The target is a YlxR domain-containing protein from Actinomycetes.

Target sequence: MAGPTRTCVGCRSRVPASDLLRFVAVGSEGDLRLQPDPSRRLPGRGAHLHPDPACFAQAERRRAFGRALRLTGVADTGLLAEHIRAVSVPRGTTDDGAVSAPSMSSKVGRPR

Starting antibody Fv, numbered sequentially along each chain: VH: QVQLVQSGAEVKKPGASVKVSCKVSGYSISTKGVHWVRQAPGKGLEWMGGFNPFFEKTIYAQKFQGRVTMTEDTSTDTAYMELSSLRSEDTAVYYCATPKSPTGITSDFDPWGRGTLVTVSS VL: QSALTQPPSASGSPGQSVTISCTGTSSDIGRYDFVSWYQQHPGKAPKLMIYEVDERPSGVPDRFSGSKSGNTASLTVSGLQAEDEADYYCSSYDYRIYGTVFGTGTKVTVL

Folding the sequences together gives this model.
Amino acid sequence: MAGPTRTCVGCRSRVPASDLLRFVAVGSEGDLRLQPDPSRRLPGRGAHLHPDPACFAQAERRRAFGRALRLTGVADTGLLAEHIRAVSVPRGTTDDGAVSAPSMSSKVGRPR
Amino acid sequence: QVQLVQSGAEVKKPGASVKVSCKVSGYSISTKGVHWVRQAPGKGLEWMGGFNPFFEKTIYAQKFQGRVTMTEDTSTDTAYMELSSLRSEDTAVYYCATPKSPTGITSDFDPWGRGTLVTVSS
Amino acid sequence: QSALTQPPSASGSPGQSVTISCTGTSSDIGRYDFVSWYQQHPGKAPKLMIYEVDERPSGVPDRFSGSKSGNTASLTVSGLQAEDEADYYCSSYDYRIYGTVFGTGTKVTVL
């Protein structure tokens, strides 16, 4: 009846693994990065996270990524953030509304 | 230290628009952006929206979609909130506020502007 | 979105403690540690007193403390002083809207 469960490293909720994004550390000391594993096929120790910005932010602030993956150094979270951004859909507040604009003007100077 | 300086009080008629400014000093507005919160007289705080650096987009509360536009001018470090089609129930103090966290998670605003009273009356 | 629920008022005598509840759902308070408390004196902007459930910004005295259990956060003001008479609002991140939801507010009276 119930499938396997995993703990989100952000909110610490225990939920069906199908609700979570698996990720692994790849690379070597000095060049570690967090690699999303949506197909759950990558080898190595994995950890799991709700694919939403709040759980990502909570995991970063609590330094949960290193603990969950038992890392000895800091990993680049950029690929994980990019994946979460791509699959996240704000609920009825921005991009889905034909009558809504994100801003009247986005000035040059934003990092990207 | 960070300061948010807002434009002065405004009186508007129903159907008009208002544009409130919020000048940021002590950091570049491009790093965290601002959020806008309003408070009708004798009422509670109501989040209107703000720039979310994680999405690189402005997120508007559903209640205000279609009527509000929030922009930034990085050359002057000034944020703007424009609310159109004003009604009497839009009478409120409008605050700008800075999220403490750079991640776009918005529960922890510090500091706040002093507020801009917008009065909508015939 | 629905506001977080707070009692409309609370009171205490100088030196006593007051605890204010803030009840939300599993989509906000029950999911994350992004819970804040604001103090607002009449005519003034809100001031951040607690963030991340129980953290105090620099300059906030340690008689202000926060906690959370399930879908309910709490603010405790111990050693109550006259200047603590104010309105208090909780807030939480809500992942359904990618934004902030505020509590209904509590007026604290110092007797």

The structures here are models, so every effect on binding is a prediction and not a measurement.

Round 1 changes heavy-chain F to L at position 51 and light-chain I to V at position 97. F51 rests against target R110, and I97 grazes target T93. Predicted binding is essentially unchanged, so the starting design remains the current lead. Neither new residue holds a contact, and heavy-chain E72 loses its salt bridge to R110, suggesting that this end of the target contributes little.

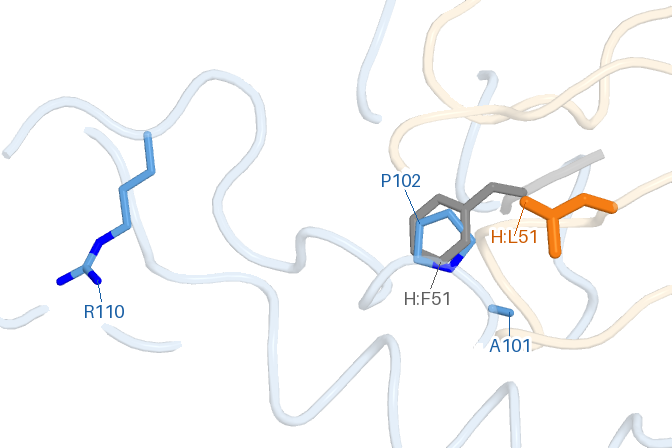
Heavy-chain F to L at position 51, with the old side chain gray, the new one orange and target A101, P102 and R110 blue. Dashes in these pictures mark polar contacts in a single prediction; the discussion ignores those that don't recur across predictions.

Round 2 tries heavy-chain S to T at position 30 and F to W at position 51. Both old residues contact target R110, S30 through a backbone hydrogen bond. The modelled interface holds level, and neither change is kept. Both contacts and the heavy-chain E72 salt bridge disappear, while others form at target G92 and H50. Again, R110 looks dispensable.

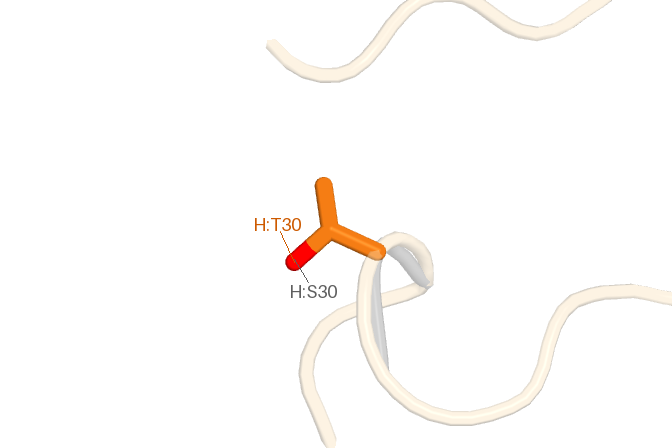
Heavy-chain S to T at position 30, with no target residue near enough to draw.

Round 3 pairs heavy-chain I to F at position 105 with light-chain Y to I at position 98. I105 lies against target A54 and A57. Y98 touches target P53, V89 and P90 and hydrogen-bonds to the V89 backbone. The variant is predicted to bind far better and becomes the current lead. The binder repositions, with F105 covering P53 and A54 and I98 meeting P90 and P102. An aromatic ring plausibly suits the small nonpolar side chains of that helix, though either change could drive the gain.

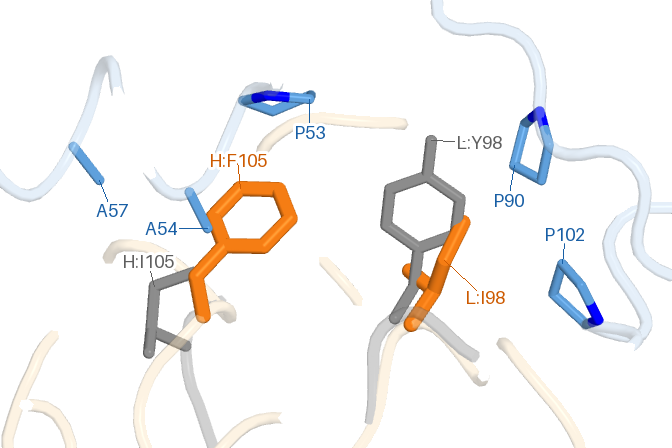
Light-chain Y to I at position 98 and heavy-chain I to F at position 105, with target P53, A54, A57, P90 and P102.

Round 4 makes two light-chain changes, D to Q at position 33 and Y to L at position 95. D33 forms a salt bridge with target R62 and a backbone hydrogen bond to target Q58, while Y95 brushes target D52. The modelled interface deteriorates sharply, and the pair is dropped. Q33 moves to target C11, and L95 sits against D52. Losing the charge pair with R62 is a likely cost.

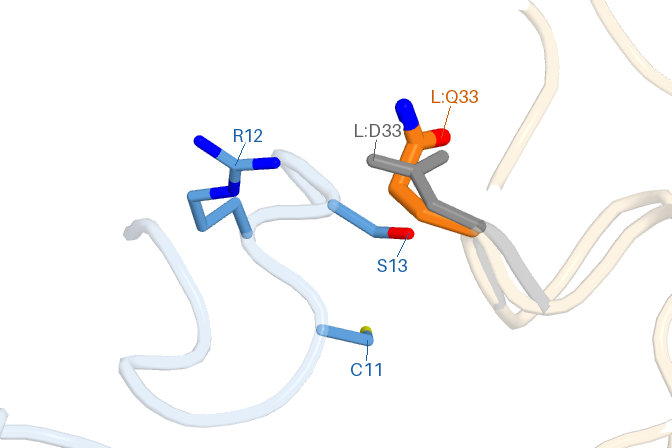
Light-chain D to Q at position 33, with target C11, R12 and S13.

In round 5, the light chain takes Y to A at position 32 and D to R at position 33. Y32 hydrogen-bonds to target D52 and touches A54, and D33 holds target Q58 and R62. This design is expected to be a much weaker binder and is set aside. The model cannot place it reliably, so its contacts are unknown. Removing the ring and putting a positive charge near R62 could both hurt.

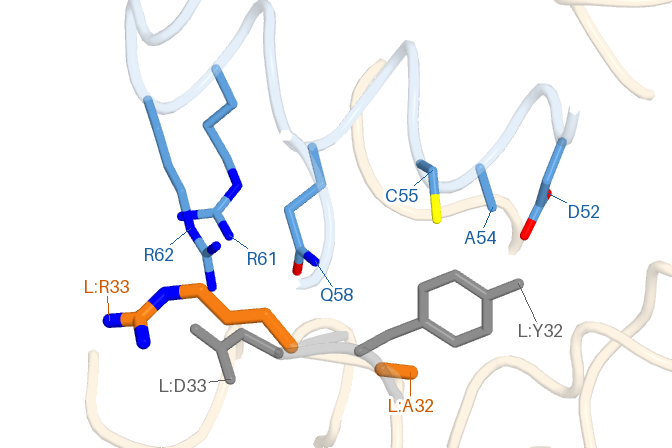
Light-chain Y to A at position 32 and D to R at position 33, with target D52, A54, Q58 and R62.

Round 6 combines heavy-chain T to E at position 106 with light-chain E to W at position 52. T106 has no lasting contact, whereas E52 forms a salt bridge with target R61. The modelled interface improves, and both changes enter the current lead. W52 lies along target Q58 and R61, and E106 just reaches R61. A broad ring against these long side chains may outweigh the salt bridge, with E106 perhaps offsetting the lost charge.

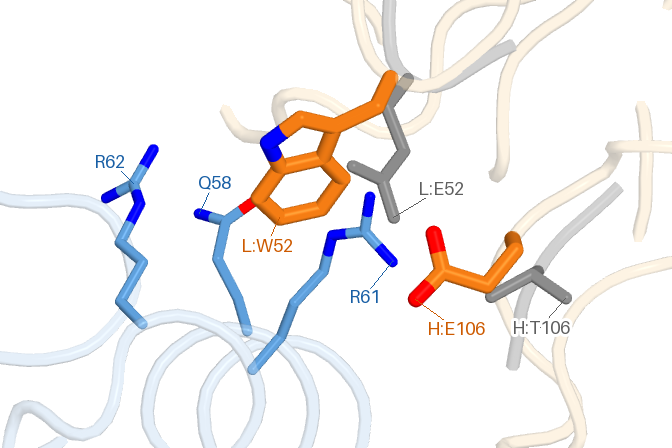
Light-chain E to W at position 52 and heavy-chain T to E at position 106, with target Q58, R61 and R62.

Round 7 changes light-chain W to E at position 52 and I to E at position 97. W52 covers target Q58 and R61, and I97 has no stable partner. The result is predicted to bind worse, so the current lead stands. E52 regains the R61 salt bridge but misses Q58, and E97 holds no contact. This supports the value of the tryptophan without isolating it.

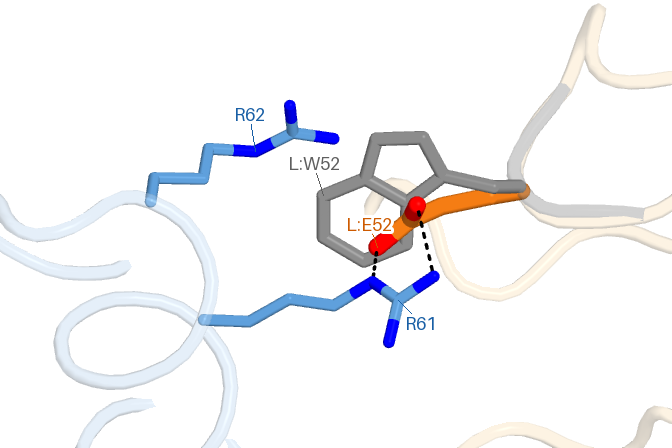
Light-chain W to E at position 52, with target R61 and R62.

Round 8 alters the heavy-chain CDR3 with T to F at position 103 and F to M at position 105. T103 skims target A57, and F105 covers target P53 and A54. A weaker binder is expected, and neither change stays. F103 reaches target F56 and A57, while M105 keeps the same partners. The contacts do not explain the decline, though flexible methionine may fit less snugly than a ring.

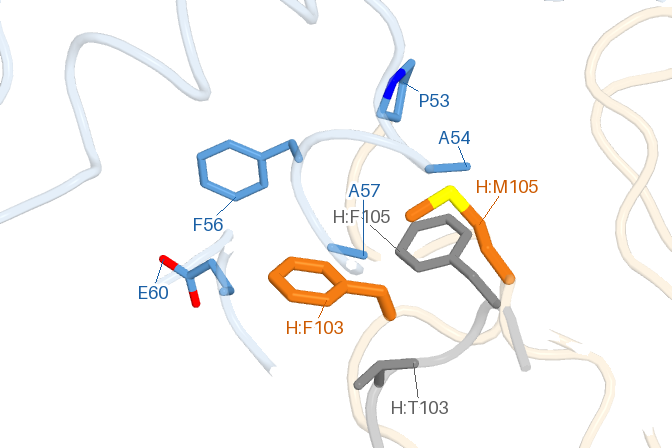
Heavy-chain T to F at position 103 and F to M at position 105, with target P53, A54, F56 and A57.

Round 9 brings heavy-chain S to P at position 101 and light-chain D to S at position 33. S101 lightly touches target R61, and D33 bonds to target Q58 and R62. The modelled interface deteriorates, leaving the current lead in place. P101 has no steady partner. S33 keeps the Q58 bond but offers R62 only a neutral hydrogen bond, which probably falls short of a salt bridge. Proline may also constrain its loop.

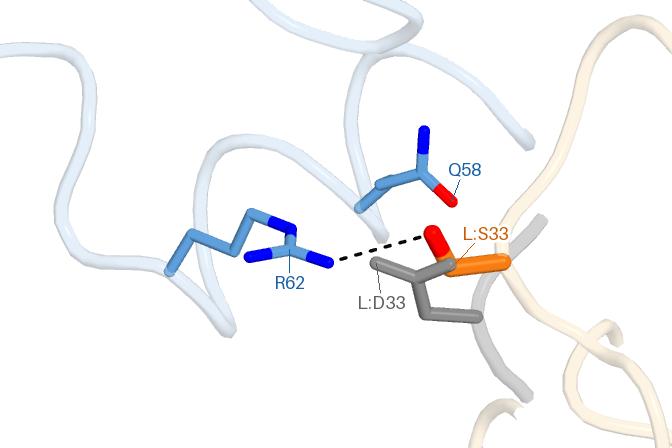
Light-chain D to S at position 33, with target Q58 and R62.

Round 10 tests heavy-chain F to Y at position 54 and light-chain F to H at position 34. F54 contacts target P53, I84 and R85, and F34 spans target A54, A57 and Q58. The variant is predicted to bind much worse and is discarded. Y54 loses I84, and H34 only grazes Q58. Both rings are more polar, which likely suits these largely nonpolar patches poorly.

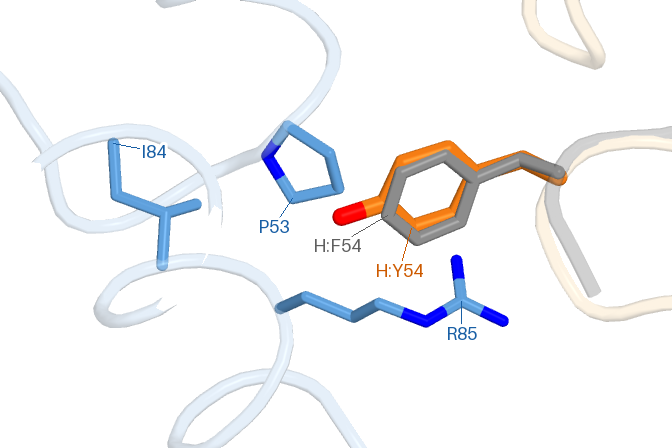
Heavy-chain F to Y at position 54, with target P53, I84 and R85.

Round 11 changes light-chain R to L at position 31 and E to D at position 55. R31 touches target C11 and H50 and forms a salt bridge with target D52, while E55 brushes target R61. The modelled interface deteriorates markedly, so neither is adopted. L31 retains only C11, and D55 gains a salt bridge to R61. That gain apparently cannot replace the hold on H50 and D52.

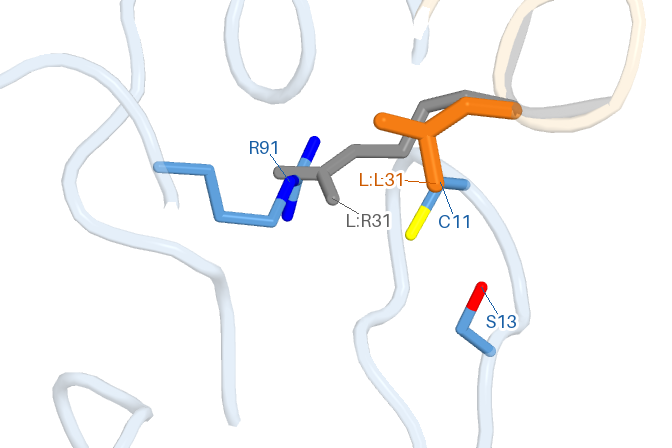
Light-chain R to L at position 31, with target C11, S13 and R91.

Round 12 makes four light-chain changes: Y to D at position 32, F to L at position 34, W to R at position 52 and Y to E at position 95. On the target, Y32 contacts D52 and A54, F34 spans A54, A57 and Q58, W52 covers Q58 and R61, and Y95 skims D52. A far weaker binder is expected, and the set is dropped. No dependable binding arrangement emerges. Four rings are gone, and like charges may repel near target D52 and R61.

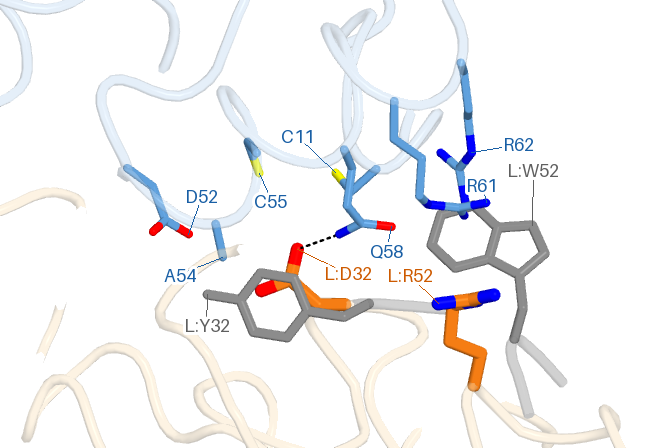
Light-chain Y to D at position 32 and W to R at position 52, with target D52, A54, Q58 and R61.

Round 13 changes heavy-chain E to T at position 56 and S to G at position 101, plus light-chain I to E at positions 97 and 98. E56 and I97 have no steady partners, S101 grazes target R61, and I98 touches target P90. This design is predicted to bind better and becomes the current lead. Of the new residues, only E98 engages the target, forming a salt bridge with R91 and a hydrogen bond to its backbone. That pairing is the likeliest reason, though it is not tested alone.

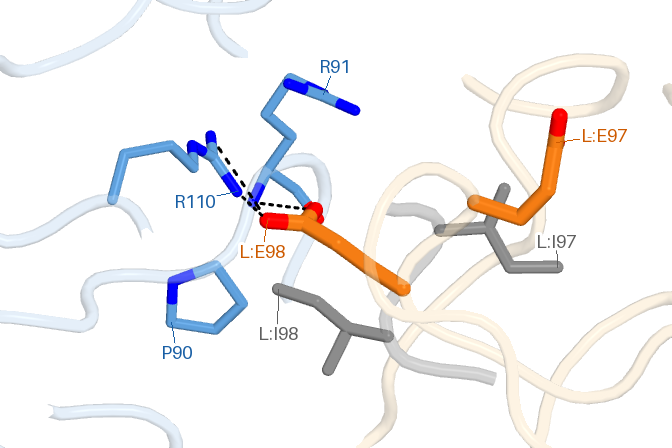
Light-chain I to E at positions 97 and 98, with target P90, R91 and R110.

Round 14 pairs heavy-chain F to V at position 55 with light-chain Y to L at position 93. F55 touches target P53, R85, S88 and P90, and Y93 rests on target A54. The modelled interface deteriorates badly, and the current lead is retained. V55 loses all those partners, L93 hardly reaches A54, and the salt bridge from light-chain E98 to target R91 breaks. The smaller side chains probably cannot fill the space.

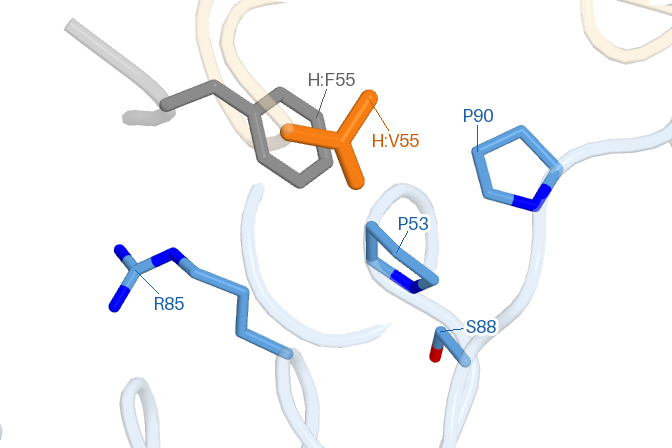
Heavy-chain F to V at position 55, with target P53, R85, S88 and P90.

Round 15 tries heavy-chain I to P at position 59 and light-chain Y to R at position 32. I59 lies against target P90, and Y32 hydrogen-bonds to target D52 while touching A54 and C55. The variant is predicted to bind far worse and is not kept. Its placement is too uncertain to assign contacts. Every replacement of Y32 shares this result, hinting that the tyrosine anchors the interface, although other changes always accompany it.

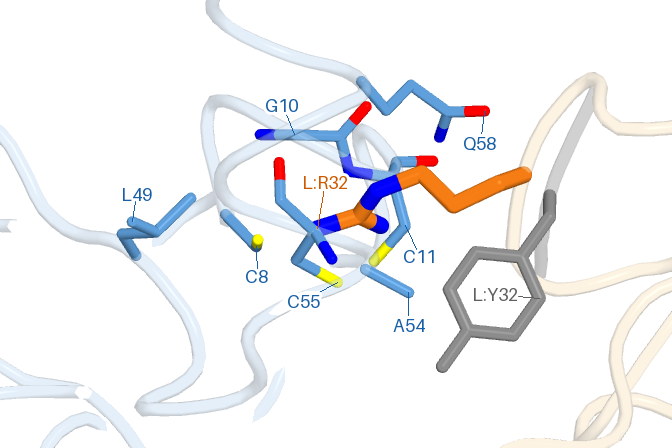
Light-chain Y to R at position 32, with target C11, A54, C55 and Q58.

The best design overall carries the changes from rounds 3, 6 and 13 and is predicted to bind far better than the start.

Final sequence: VH: QVQLVQSGAEVKKPGASVKVSCKVSGYSISTKGVHWVRQAPGKGLEWMGGFNPFFTKTIYAQKFQGRVTMTEDTSTDTAYMELSSLRSEDTAVYYCATPKGPTGFESDFDPWGRGTLVTVSS VL: QSALTQPPSASGSPGQSVTISCTGTSSDIGRYDFVSWYQQHPGKAPKLMIYWVDERPSGVPDRFSGSKSGNTASLTVSGLQAEDEADYYCSSYDYREEGTVFGTGTKVTVL

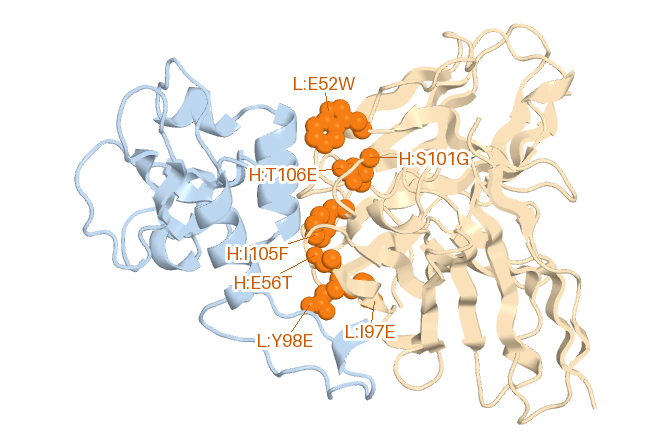
The whole final complex, with the target pale blue, the binder pale orange and side chains that differ from the start as orange spheres.

The predictions favor aromatic cover around the target helix running from P53 to R62. Heavy-chain F54, F55 and F105 surround P53, with the first two also reaching target R85. Light-chain Y32, F34 and Y93 gather at target A54, and light-chain W52 lies along target Q58, R61 and R62. Around this core they favor opposite charges: light-chain R31 for target D52, light-chain D33 for target R62 and light-chain E98 for target R91. They disfavor shrinking the core rings, making them more polar, or removing the charges at light-chain positions 31 and 33. Contacts with target R110 appear optional. Because all changes come in groups, each single-position preference remains an inference.